Student: How does a nanobody grip a helical surface where acids, arginines and polar side chains surround only a few greasy patches? The target is UPF0147 protein EU530_00830.

Target sequence: MPRKTKKQISEEITETLEQANYLLDQISGDNSVPRNIRRVTGEATEAINNDEESPAVNASNAISLLDDLSQDPNCPLHTRTRIYQILSLLEQIKD

Starting nanobody: QVQLVESGGALVQPGGSLRLSCAASGFTVSSYIMKWYRQAPGKEREWVATIYKRRGLTAYEDSVKGRFTISRDDARNTVYLQMNSLKPEDTAVYYCAKWEYSSYSDYIDHSWGQGTQVTVSS

Backbone model:
Amino acid sequence: MPRKTKKQISEEITETLEQANYLLDQISGDNSVPRNIRRVTGEATEAINNDEESPAVNASNAISLLDDLSQDPNCPLHTRTRIYQILSLLEQIKD
Amino acid sequence: QVQLVESGGALVQPGGSLRLSCAASGFTVSSYIMKWYRQAPGKEREWVATIYKRRGLTAYEDSVKGRFTISRDDARNTVYLQMNSLKPEDTAVYYCAKWEYSSYSDYIDHSWGQGTQVTVSS
């Protein structure tokens, strides 16, 4: 089985980041989600879209923010599930 | 001073296409997360699409994915929303927004334009 090309890896990273961005926007734009949770997901959005670092560094920074949030007892169940989905996506990003 | 001016809204038949424009001044659009929202009568504003900073990644709300395309012309400092295969449910005022995260205010702040009306009707 052939290994993935650099182009295929870059395309997968782009698709993964787009899905993560989508899920983050769903949380930060949902007024039924507690304000502190919406704020931290906004921080994570800034982190994964930082132009000054690689996708892997950006993902690592966002994972740190979201790990803390996933342990917040005030986080609604469906929001916690989305956070775990985002974490799973971000953990796939390696440079 | 930040200003956003939307244009291009019109009355169109179902299946039609429109291109909305958002001319920005007072900031560089590629340095910020830019979004389109829409608001139908009696409903809250809902997110439609996002274009992210200089890399230009994009994201779309499910009901518009594959039909709408957000894009940016950095030379004209303008954000676009190409809307294809329009449906009556797309009828709304469309707003362009400069999205900002602010660590001071506990809020995600938006700077908004005045909106442009899109009506999809037979």

Tutor: It has to repay polar groups for the water they lose on contact. Every structure and outcome here comes from computer prediction, with no laboratory measurement behind it. Each mutant is compared with the template, the best design so far, and numbering runs sequentially along each chain.

Student: The binder's Y52, in CDR2, lies against target N21 and N49 and hydrogen-bonds to target D25. What does Y52->Q do?

Tutor: It comes out far behind in the prediction, with no reliable pose. Glutamine can hydrogen-bond, but probably cannot replace the ring's broad packing surface.

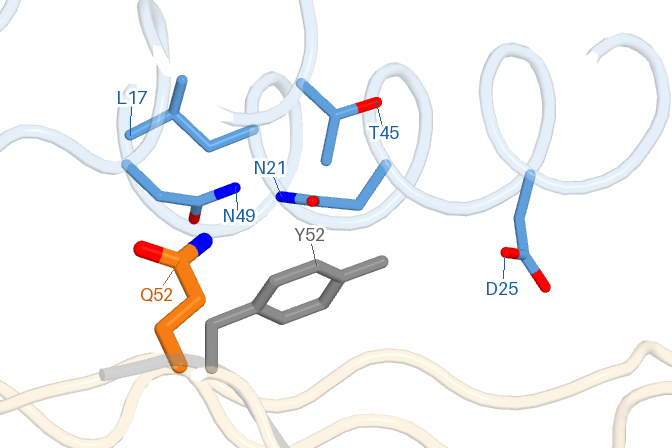
Y52->Q near target N21, D25 and N49, with the old side chain gray, the new one orange and target residues blue. Each close-up shows one of several predicted models, with close polar atoms joined by dashes; the description keeps to bonds found in a majority of the models.

Student: In CDR3, Y101 rests on target R39, G42, E43 and E46. What about Y101->M?

Tutor: This mutant is far more likely to bind, by the model, and becomes the template. M101 covers target R39 and G42, while binder T58 gains a backbone hydrogen bond to target E18. A slim, flexible side chain may let the whole binder seat better.

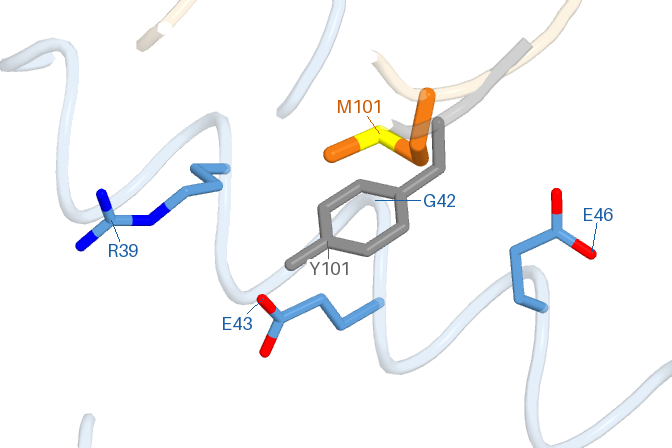
Y101->M beside target R39, G42, E43 and E46.

Student: With M101 against target R39 and G42, how does M101->D fare?

Tutor: It falls far behind, and the model cannot place it with confidence. Despite the nearby arginine, aspartate likely sacrifices packing and brings negative charge close to target E43 and E46.

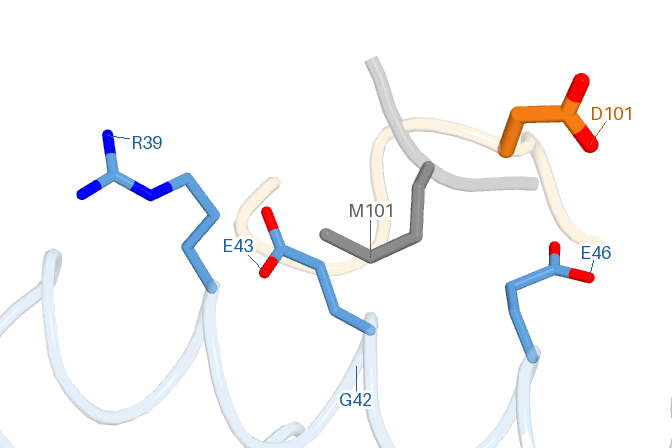
M101->D laid onto the template's pose, near target R39, G42, E43 and E46.

Student: T58's backbone bonds to target E18, and I108 leans on target S28. What if T58->I comes with I108->A?

Tutor: Binding is much less likely, by the model, and no clear pose emerges. Alanine may leave a gap over target S28, but the two swaps cannot be judged separately.

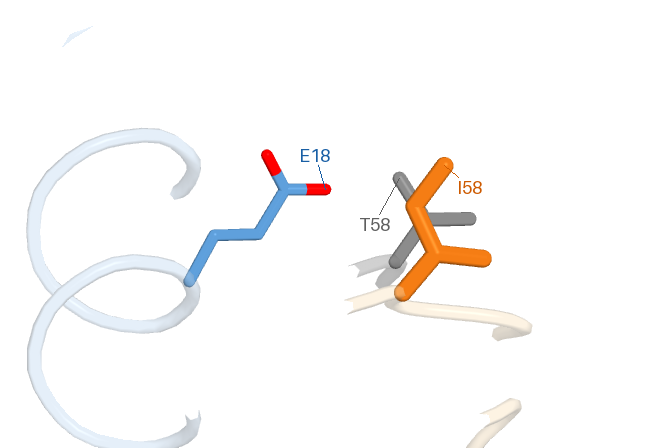
T58->I beside target E18.

Student: R55 hydrogen-bonds to the backbone of target E53 and sits against target P55. What follows from R55->W?

Tutor: The prediction puts it far behind. Tryptophan reaches target L17 and P55, and binder Y52 gains a bond to target N21's backbone, but contacts with target D51 and E18 are lost. The bulky ring seems to displace CDR2.

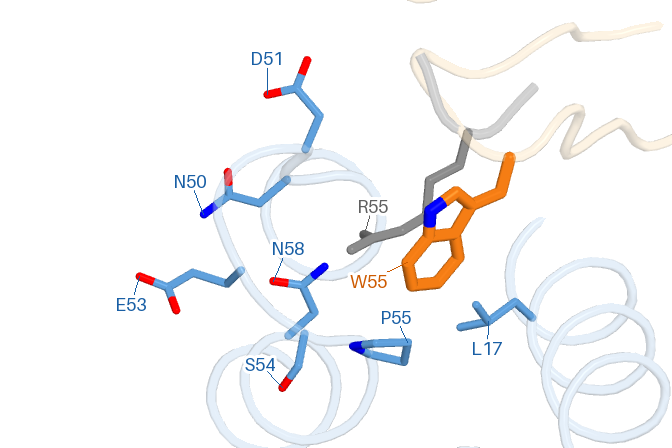
R55->W among target L17, D51, E53 and P55.

Student: W99 covers target G42, T45 and E46, and M101 covers target R39 and G42. How do W99->Y and M101->Y do together?

Tutor: They trail the template by a wide margin, without a dependable pose. Tyrosine at 101 has already compared poorly with methionine, so this says little about position 99.

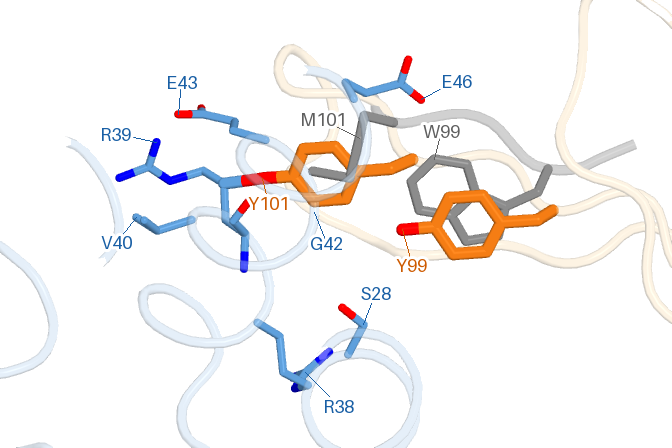
W99->Y and M101->Y near target R39, G42, E43 and E46.

Student: What about I108->L alone, where isoleucine meets target S28?

Tutor: It is far less likely to bind, by the model. Leucine only grazes target S28 and G42, and binder T58 loses its backbone bond to target E18. Since the side chains are isomers, the position of the branch probably matters.

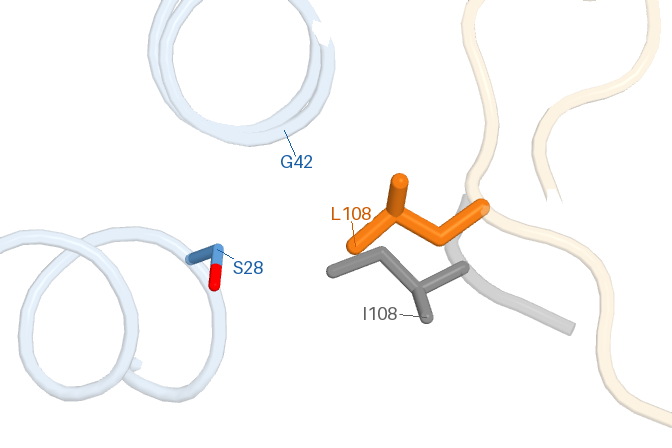
I108->L beside target S28 and G42.

Student: S30 in CDR1 just brushes target D51, while M101 lies on target R39 and G42. What happens with S30->Y and M101->Y?

Tutor: The mutant lands far behind, its placement uncertain. Restoring tyrosine at 101 could account for that, leaving the effect of Y30 unknown.

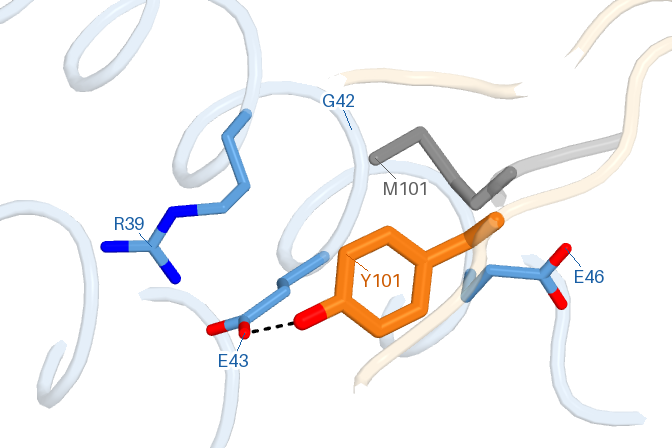
M101->Y near target R39, G42, E43 and E46.

Student: L57 nestles against target T14, L17 and E18. How does L57->H compare?

Tutor: The model makes it much less likely to bind and finds no settled pose. Histidine may be too polar for the patch around target L17.

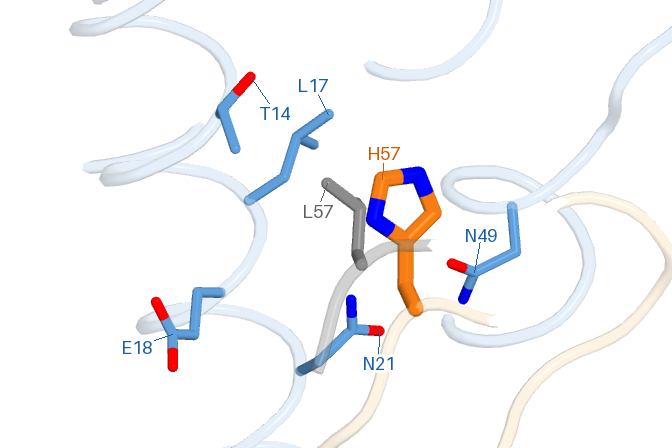
L57->H facing target T14, L17 and E18.

Student: R54 touches target D51 through packing, a backbone hydrogen bond and a salt bridge. Suppose R54->K joins L57->Y, at that same leucine?

Tutor: The pair comes out behind. Y57 keeps the contacts with target T14, L17 and E18, while K54 stays on target D51 without the salt bridge. That loss might contribute, though neither swap is isolated.

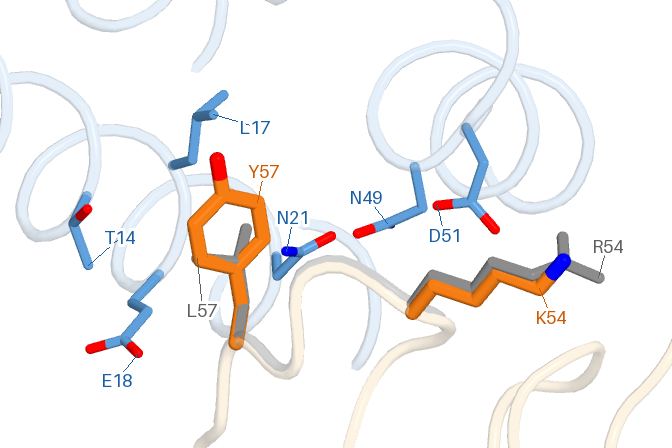
L57->Y and R54->K with target T14, L17, E18 and D51.

Student: R55 holds target P55 and the backbone of target E53, and T58's backbone bonds to target E18. What do R55->L and T58->S give?

Tutor: A large drop in the predicted chance of binding, with no trustworthy pose. Leucine's side chain cannot donate arginine's hydrogen bond, a plausible cause, although serine may share the blame.

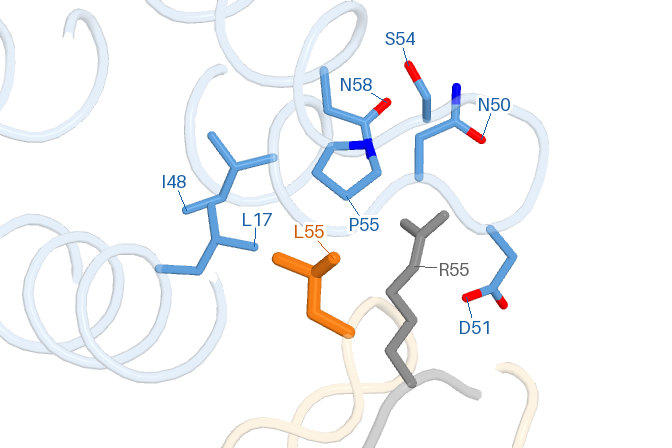
R55->L laid onto the template's pose, near target N50, D51 and P55.

Student: R54 has its salt bridge to target D51, whereas Y107 has no steady partner. How about R54->K with Y107->E?

Tutor: This mutant comes out ahead, and both swaps join M101 in the template. K54 again keeps its backbone bond and packing at target D51, and E107 forms a salt bridge with target R35. The new charge pair may outweigh the lost one, but the gain belongs to the swaps jointly.

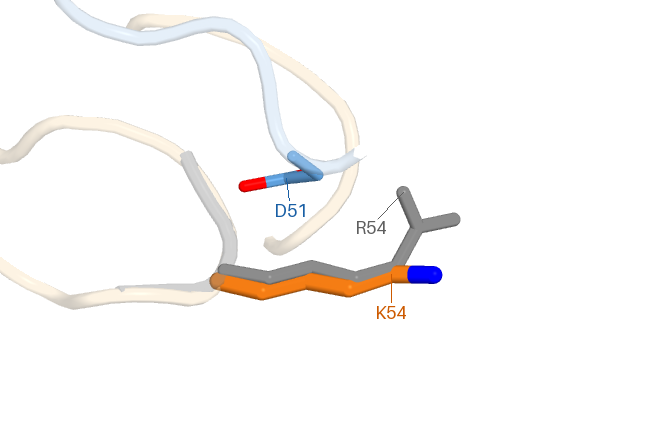
R54->K beside target D51.

Student: K53 pairs with target E46, and S102 makes a backbone hydrogen bond to target R39. What of K53->L plus S102->D?

Tutor: They finish far behind, with the pose unresolved. Removing a positive charge and adding a negative one near target acids probably hurts, though their shares are unknown.

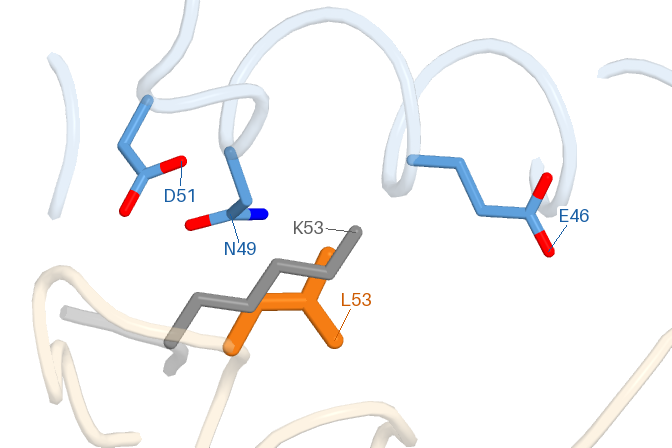
K53->L near target E46, N49 and D51.

Student: W99 spans target G42, T45 and E46. What does W99->Y do by itself?

Tutor: By the model, it makes binding far less likely. Tyrosine hydrogen-bonds to the backbone of target G42 but leaves T45. Binder W47 shifts from target Y22 to D25, binder E44 meets target N31, and CDR2 loses backbone bonds to target D51 and E18. The larger tryptophan ring apparently keeps the binder aligned.

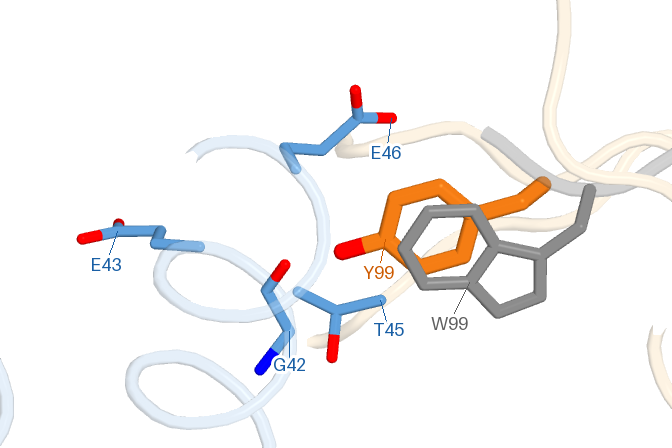
W99->Y against target G42, T45 and E46.

Student: T58 bonds to target E18 through its backbone. And T58->E?

Tutor: It draws roughly level in the prediction, so the template keeps threonine. The bond survives, and binder K53 picks up target N49. A main-chain contact can plausibly tolerate a different side chain.

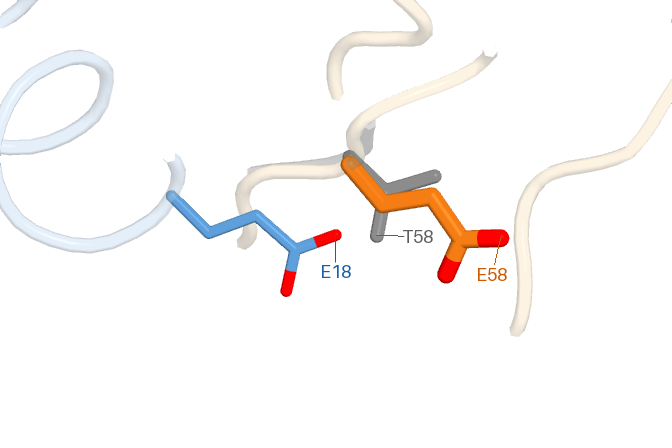
T58->E beside target E18.

Student: L57 contacts target T14, L17 and E18, and D106 lies against target R39 in a salt bridge. How do L57->Y and D106->G fare?

Tutor: The mutant is more likely to bind, by the model, so both carry forward. Y57 covers the same patch, and G106 scarcely reaches target R39. Binder K53 gains packing with target N49, and binder T58 adds a hydrogen bond to target E18. CDR2 may sit more snugly, or glycine may relax CDR3. Tyrosine at 57 also appears in an earlier losing pair, so context seems to matter.

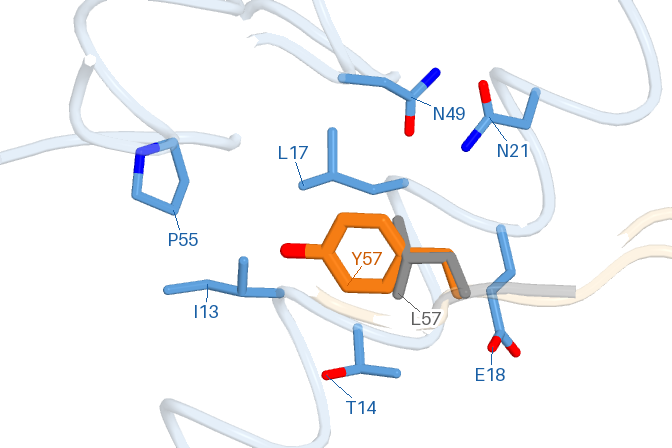
L57->Y among target T14, L17, E18 and N21.

Student: Y57 now lies on target T14, L17 and E18, and S103 has no lasting contact. What about Y57->F with S103->G?

Tutor: That comes out far behind. F57 loses target E18, G103 still has no partner, and packing with target N49, P55 and Y22 falls away elsewhere. The hydroxyl may help position CDR2, though another glycine could also loosen CDR3 too much.

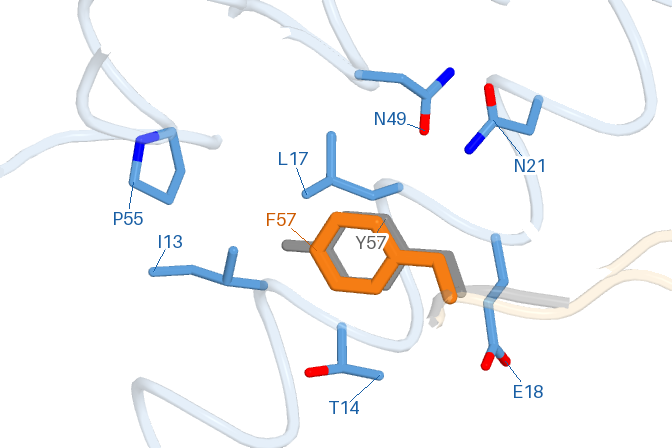
Y57->F among target T14, L17, E18 and P55.

Student: K35 in CDR1 forms a salt bridge with target D25, and K54 packs and bonds at target D51. What comes of K35->F and K54->Y?

Tutor: The prediction ranks them far below the template and offers no firm pose. Phenylalanine would deprive target D25 of its countercharge, a likely cost, but Y54 may contribute too.

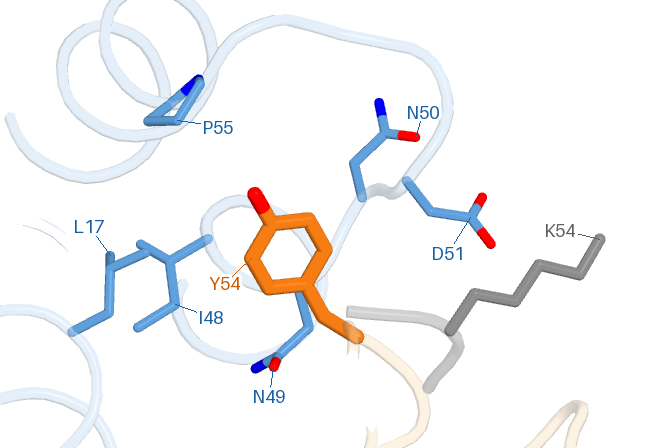
K54->Y near target N49, N50 and D51.

Student: I33 lightly touches target T45, with K54 still on target D51. How do I33->Q and K54->R turn out?

Tutor: They are much less likely to bind, by the model, and the binder docks differently. Q33 hydrogen-bonds to the backbone of target E18, and R54 to target S28. Arginine at 54 fits the usual pose in earlier templates, which casts suspicion on glutamine without isolating it.

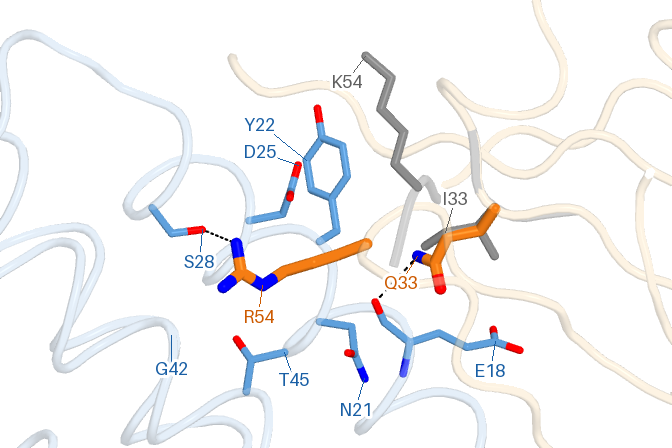
I33->Q and K54->R, with the old binder laid onto the new pose, near target E18, D25, S28 and T45.

Student: Which design stands best overall?

Tutor: The template carrying R54->K, L57->Y, Y101->M, D106->G and Y107->E. It comes out far ahead of the start, with a confidently predicted interface.

Final sequence: QVQLVESGGALVQPGGSLRLSCAASGFTVSSYIMKWYRQAPGKEREWVATIYKKRGYTAYEDSVKGRFTISRDDARNTVYLQMNSLKPEDTAVYYCAKWEMSSYSGEIDHSWGQGTQVTVSS

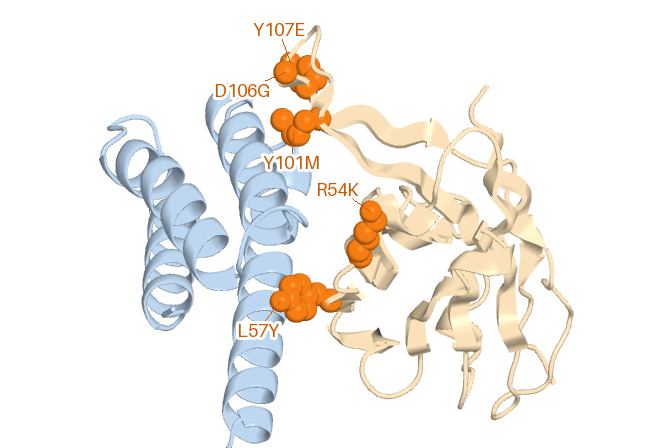
The whole final complex, with the target pale blue, the binder pale orange and side chains that differ from the start as orange spheres.

Student: So what does this target want from a binder?

Tutor: The predictions favor partners for its acids. Binder K35, T50 and Y52 surround target D25, with the ring at 52 also supplying packing. Binder K53 pairs with target E46, while R55 donates hydrogen bonds to the target's backbone. Binder positions 54 and 58 use their backbones to hold target D51 and E18, and accept some variation.

They also favor closely fitted packing: tryptophan at 99 and methionine at 101 over target G42, isoleucine at 108 on target S28, and leucine or tyrosine at 57 against target L17. Binder W47, A59 and D62 meet target Y22, though no mutant probes them. An acid at 107 facing target R35, and glycine at 106, each have support only as half of a pair.

The swaps to avoid, by the model, are aspartate or tyrosine at 101, tyrosine at 99, glutamine at 52, histidine at 57, tryptophan at 55 and leucine at 108. A new local contact seems a poor trade when CDR2 loses its backbone bonds to the target.